Sequence edits in a nanobody designed against a Cro/C1-type HTH protein

The target is a bacterial Cro/C1-type HTH domain-containing protein.

Target sequence: MSKTHNNIGSDFEAFLEEEGILAECQTEAIKRVLAFQIEQAMKKQGLTKSAMAKKMSTSRSSLDRLLSPGKSVTLNTISQAASALGGRLEMNLILPESG

Starting nanobody, numbered sequentially along the chain: EVQLVESGGGVVQPGGSLRLSCAASGFTISTYYMYWYRQAAGIERELIASINRGGGITYVDSVKGRFTISRDNSENTMYLQMNSLRAEDTGLYYCARTSYPSPFPLFIVFPDDLYWGQGTLVTVSS

The predicted pose of the binder on its target:
Amino acid sequence: MSKTHNNIGSDFEAFLEEEGILAECQTEAIKRVLAFQIEQAMKKQGLTKSAMAKKMSTSRSSLDRLLSPGKSVTLNTISQAASALGGRLEMNLILPESG
Amino acid sequence: EVQLVESGGGVVQPGGSLRLSCAASGFTISTYYMYWYRQAAGIERELIASINRGGGITYVDSVKGRFTISRDNSENTMYLQMNSLRAEDTGLYYCARTSYPSPFPLFIVFPDDLYWGQGTLVTVSS
Repeated sequence: MSKTHNNIGSDFEAFLEEEGILAECQTEAIKRVLAFQIEQAMKKQGLTKSAMAKKMSTSRSSLDRLLSPGKSVTLNTISQAASALGGRLEMNLILPESG
Repeated sequence: EVQLVESGGGVVQPGGSLRLSCAASGFTISTYYMYWYRQAAGIERELIASINRGGGITYVDSVKGRFTISRDNSENTMYLQMNSLRAEDTGLYYCARTSYPSPFPLFIVFPDDLYWGQGTLVTVSS
């Protein structure tokens, strides 16, 4: 059952711990998490930035903005990157509970 | 220790129904994104249904209207009700969860980073 031999989430877990995690994340932290996830997936798949931009059907400059801290990106660009890497973009709106 | 144990697979005739269970231990299923995937012989695992923390549900087109994902938080178990089964539904069915609780409003899920169950076999044949 357990896939303990997979390094599932270990680098991601360390990154989240450093960024001060949970529902208190700011927009900038969300962007850094996405960029980190994309970079890690590119490394695992052996993709250069040039190959990744081609796989996404986007420009190298769009990819550079996606991977740069503090640069604005669209949801479409993020979704394209996730799809190109075999992942999917998940969105979850958490509303305050009454009481 | 985190465990996901699928059950409920079997042999069924076309048009038949099966209900799969994914019993979870070592974590609370309502705090994670949960998924059903299937794998036919010689093909990559295919996402078929998902349920997020807020209870939002997504299906792929091939199962929409025939399959229903649900969860029972008091039993810490996720279910997949499969109706109107077809030969093409034959395969090994896996439940999976994300590696972390999903506190972020936006994140990417990669199948290689999921915790997977061992799978339960569904065979649809006459």

All structures and binding outcomes described here are computational predictions, and none has been measured.

Should the edits P105Y/F107N be made to the starting nanobody, which serves as the reference, recognition of the target is predicted to deteriorate. In the binder's CDR3 loop, Pro105 and Phe107 form backbone hydrogen bonds with target Asn92 and Glu90 and rest against Ile30 and Glu90, respectively. The mutant cannot be placed reliably. Either edit might disturb this strand-like pairing, and neither is kept.

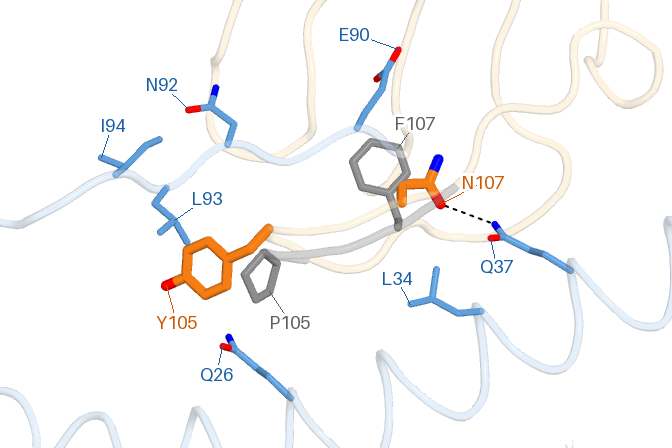
P105Y/F107N near target Glu90 and Asn92, with old side chains in gray, new ones in orange and target residues in blue. These views use one predicted model apiece and draw its polar contacts as dashes; the text follows the consensus of the predictions, so the two can differ.

What F104N/P105N does is leave predicted binding about as it was. Binder Phe104 lies against target Ile30 and Val33, whereas Asn104 only grazes Ile30. Asn105 loses the proline's Ile30 contact but keeps the backbone bond to target Asn92. The binder shifts, and its Tyr33 leaves Asn92. Hydrophobic side chains at 104 and 105 thus appear dispensable here. The reference is unchanged.

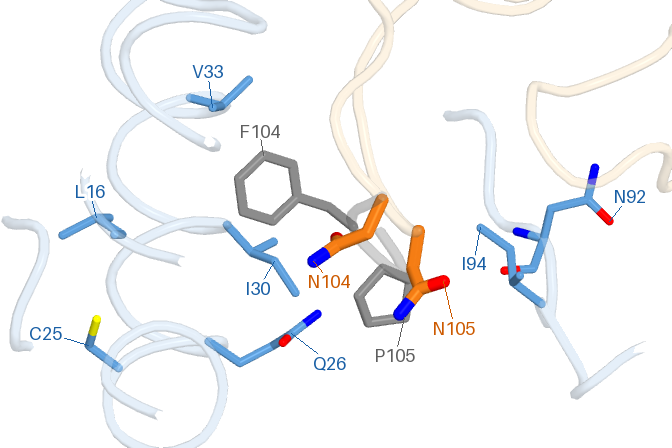
F104N/P105N with target Ile30, Val33 and Asn92.

With P105Q/I108H in place, modelled binding is far weaker than for the reference, and the edits are dropped. Binder Ile108 sits among target Leu34, Ile38, Ala82 and Gly87. No dependable model of the mutant emerges. A polar histidine plausibly suits this hydrophobic pocket poorly, although the glutamine at 105 may contribute.

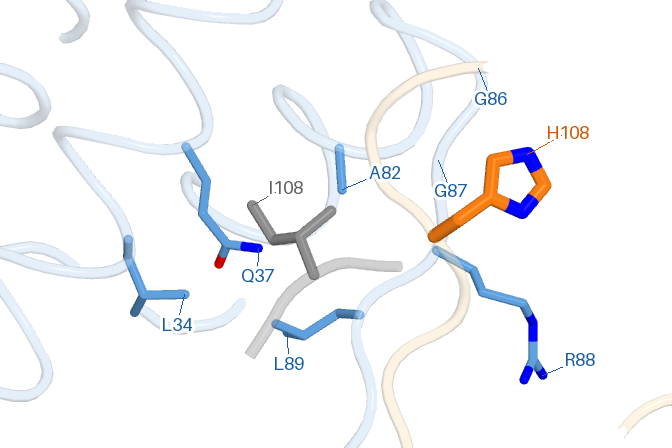
I108H laid onto the reference pose, with target Leu34, Gln37 and Ala82.

Mutant F104M is predicted to behave much like the reference. The binder shifts, and its flexible, nonpolar methionine covers target Ile30 and Val33 as phenylalanine does, while also reaching Ala29 on the same helix. The added contact brings no clear benefit, so the mutant is not adopted.

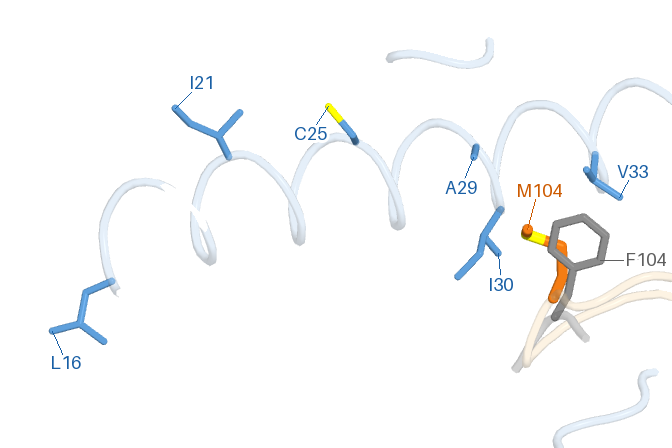
F104M with target Ala29, Ile30 and Val33.

For F110K, predicted affinity is greatly diminished relative to the reference, which stands. Binder Phe110 covers a nonpolar patch formed by target Ala41, Leu85 and Gly87. The mutant's position is uncertain, but lysine would replace the aromatic ring with a charge that this patch probably cannot accommodate.

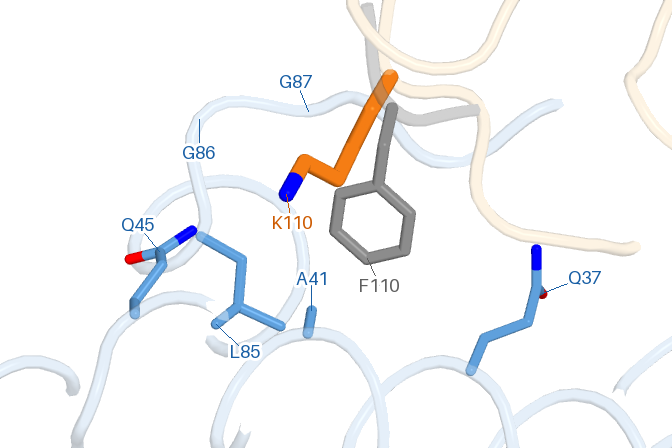
F110K with target Ala41, Leu85 and Gly87.

Should V109Q/F110W be introduced, recognition is expected to worsen. Binder Val109 pairs through its backbone with target Arg88 and leans on Glu90, while Phe110 occupies its nonpolar patch. The mutant has no reliable placement. Tryptophan may be too bulky, or glutamine may support an extended backbone less well than branched valine, but the effects cannot be separated. Both edits are discarded.

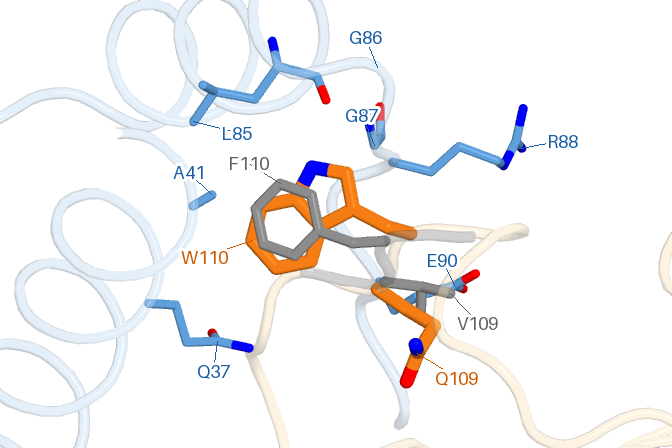
V109Q/F110W with target Ala41, Leu85, Arg88 and Glu90.

The effect of Y35D/P111G is to reduce predicted binding, so the reference stays. Binder Tyr35, in CDR1, hydrogen-bonds to target Glu90, and binder Pro111 only brushes target Gly86. The mutant's contacts are unresolved. Aspartate could repel Glu90, and glycine could loosen CDR3, so either edit may be responsible.

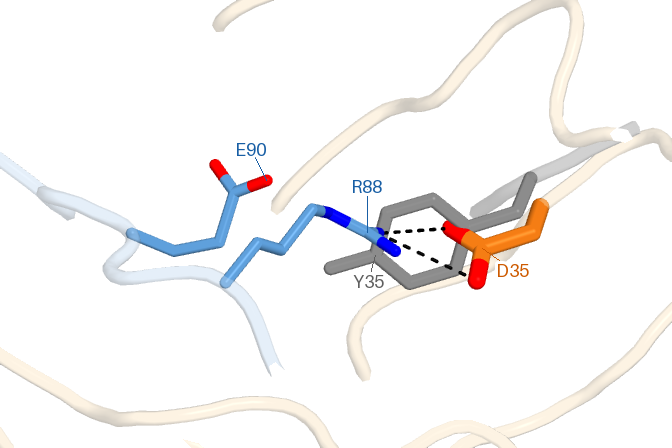
Y35D with target Arg88 and Glu90.

With P103Y in place, computed binding is about the same as for the reference. Binder Pro103 makes only marginal contact with target Ile94, and the tyrosine finds no lasting partner. Little seems to depend on the proline, and the edit is not carried forward.

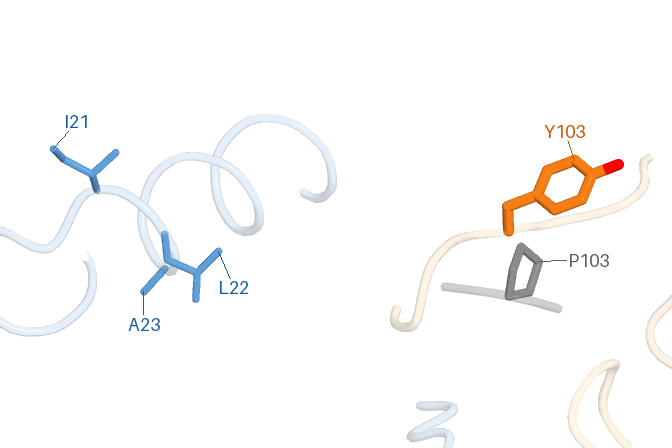
P103Y with target Ile21, Leu22 and Ala23.

Mutant S102K is modelled as a binder roughly equivalent to the reference and is set aside. Although the binder's position shifts, neither serine nor lysine engages the target consistently, which probably explains why the added charge matters little.

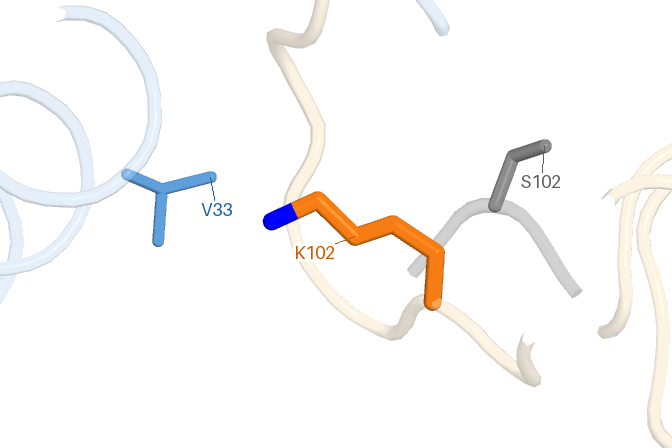
S102K with target Val33.

For I108L, predicted affinity is retained. The binder's leucine keeps the contacts with target Leu34 and Ile38 and the backbone hydrogen bond to Gln37, and packs against Gln37 and Leu89 in place of Ala82 and Gly87. The pocket seems to accept either aliphatic shape, and the reference keeps isoleucine.

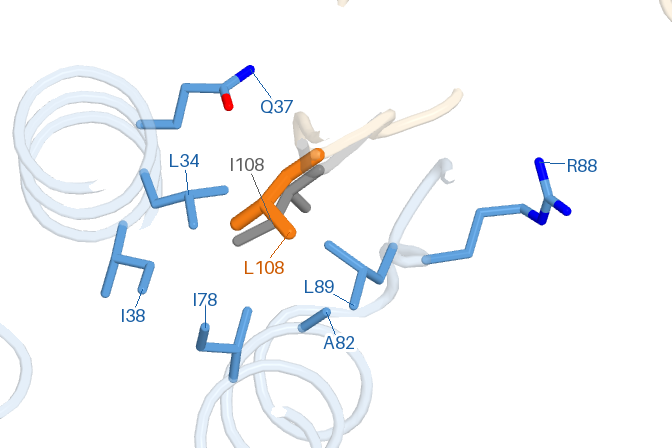
I108L with target Leu34, Gln37, Ile38 and Leu89.

Should R53Q/F104M be made, recognition is predicted to improve. In CDR2, binder Arg53 only skims target Asn92 and Ile94, whereas the shorter, neutral Gln53 hydrogen-bonds to Asn92 and rests on Ile94. Met104 retains the contacts with target Ile30 and Val33 and adds a bond from its backbone to Asn92. Binder Tyr33 also gains a bond to the target Met91 backbone, and binder Phe107 now touches Asn92. Since F104M alone changes little, the gain probably comes from R53Q or from the combination. This mutant becomes the reference.

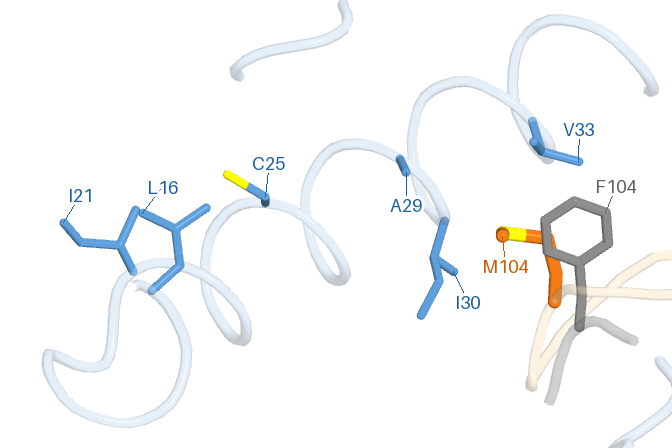
F104M, as part of R53Q/F104M, with target Ile30 and Val33.

What I108G does is sharply reduce predicted binding, and it is rejected. Glycine removes the binder side chain that fills the pocket at target Leu34, Ile38 and Ala82, and no trustworthy complex results. Together with the leucine and histidine mutants, this suggests that the pocket needs nonpolar bulk, although added backbone flexibility may also hurt.

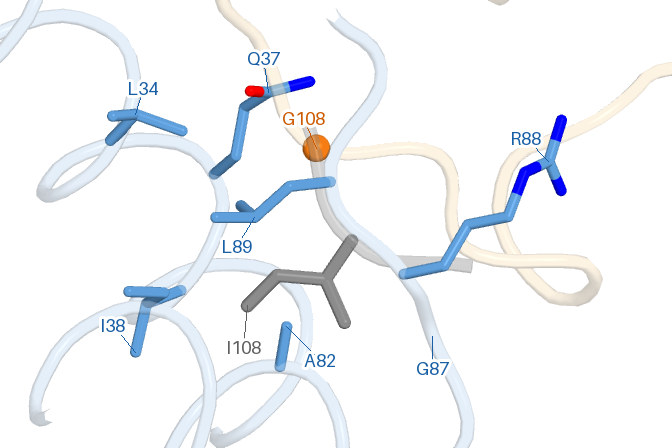
I108G with target Leu34, Ile38 and Ala82.

With T58N/P105N in place, modelled binding is weaker than for the reference, which is retained. Binder residue 58 has no stable target contact in either form. Asn105 keeps the backbone bond to target Asn92 and packs there instead of on Ile30. Hydrogen bonds are lost from binder Tyr33 and Asn52 to the backbone of target Met91 and Leu93, and from binder Gln53 to Asn92. The rigid proline may help align this network, but P105N is tolerated alongside F104N, so a role for T58N cannot be excluded.

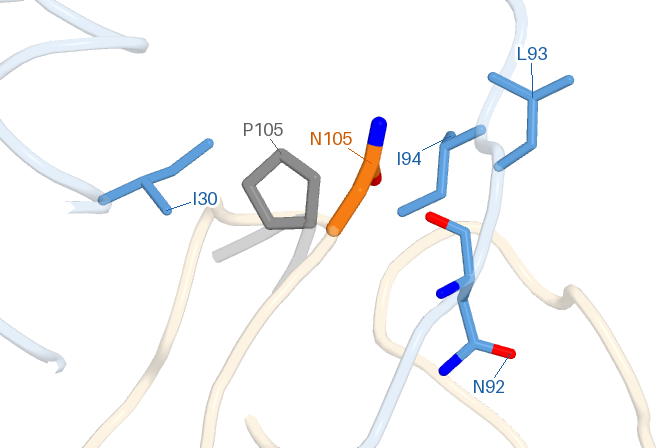
P105N with target Ile30, Asn92 and Leu93.

Mutant Y33I is predicted to behave as an improved binder and becomes the reference. In CDR1, binder Tyr33 contacts target Glu90 and Asn92 and hydrogen-bonds to Glu90 and the Met91 backbone. Isoleucine keeps only the Asn92 contact, while binder Tyr35 gains packing against Glu90. The smaller side chain may let its neighbor settle, but the contacts do not fully explain a gain that comes with lost hydrogen bonds.

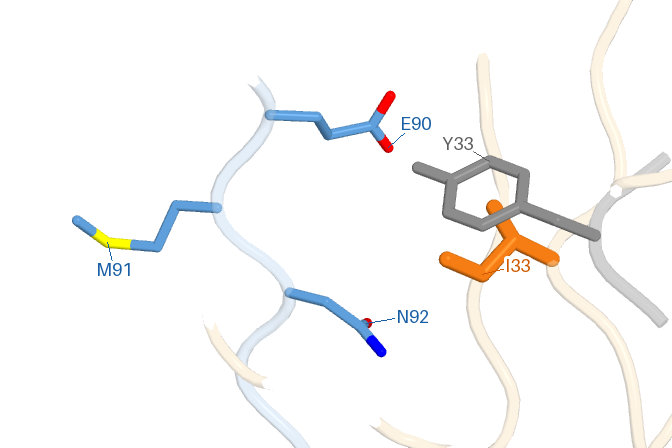
Y33I with target Glu90, Met91 and Asn92.

For P103R, computed affinity is improved over the reference, and the edit is carried forward. Binder Pro103 here scarcely reaches target Asn92, whereas arginine lies against target Ile94. No salt bridge is seen, so the benefit may come from the long, flexible side chain making a contact that tyrosine, in the starting background, does not.

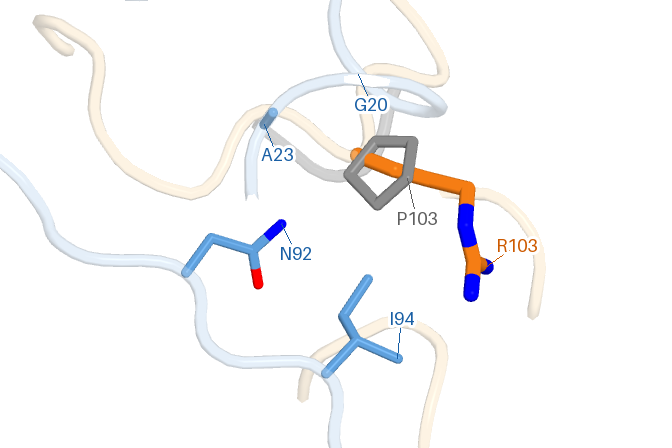
P103R with target Asn92 and Ile94.

Should Y100D be made, recognition is expected to deteriorate severely, so the edit is not kept. Binder Tyr100 has no persistent target contact and the mutant cannot be positioned with confidence, so contacts do not explain the loss. The ring may support the shape of CDR3, or the new negative charge may be unfavorable.

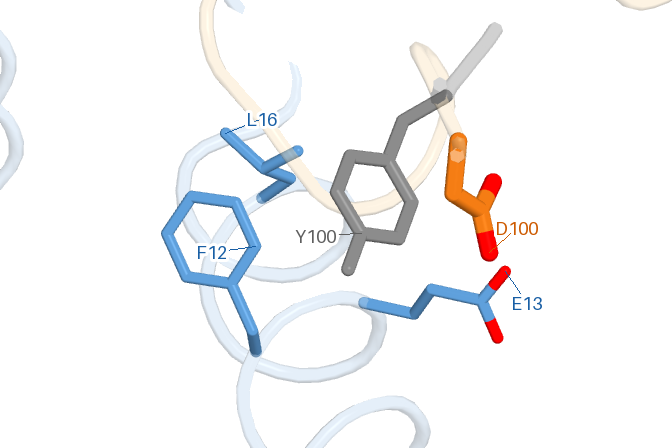
Y100D with target Phe12, Glu13 and Leu16.

The best design overall carries Y33I/R53Q/P103R/F104M. Its interface is modelled with confidence, and its predicted binding is far better than that of the starting nanobody.

Final sequence: EVQLVESGGGVVQPGGSLRLSCAASGFTISTYIMYWYRQAAGIERELIASINQGGGITYVDSVKGRFTISRDNSENTMYLQMNSLRAEDTGLYYCARTSYPSRMPLFIVFPDDLYWGQGTLVTVSS

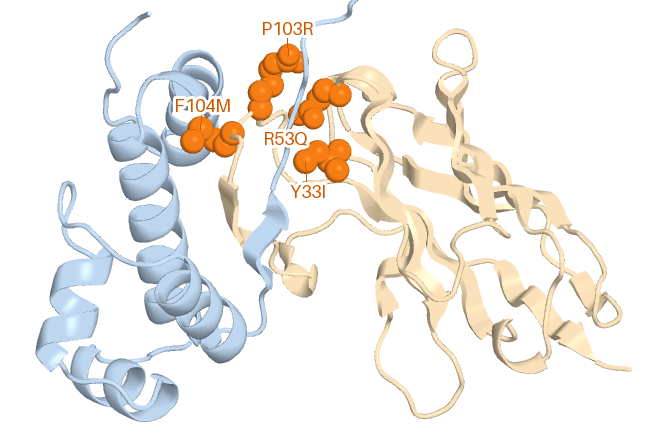
The final complex, with the target in pale blue, the binder in pale orange and the side chains that differ from the start as orange spheres.

Against this target, the predictions favor a CDR3 that runs along the target's Arg88 to Asn92 segment, paired through the backbones of binder Pro105, Phe107 and Val109. The alternating side chains supply hydrophobic packing: Leu106 against target Ile30, Leu89 and Met91, isoleucine or leucine at 108 beside Leu34 and Ile38, and phenylalanine at 110 over Ala41 and Leu85. Around this core, binder Tyr35 and Tyr37 hydrogen-bond to target Glu90 and Arg88, and binder Asp113 forms a salt bridge with target Lys44.

The predicted gains cluster around target Asn92 and Ile94, favoring binder isoleucine at 33, arginine at 103, and glutamine at 53 together with methionine at 104. Positions 102 and 104 appear tolerant. The predictions argue against glycine at 108, lysine at 110 and aspartate at 100, even though residue 100 lacks a direct contact. Less certainly, because the evidence comes from paired edits, they also discourage polar side chains at 107 to 109, tryptophan at 110 and an acidic residue facing target Glu90.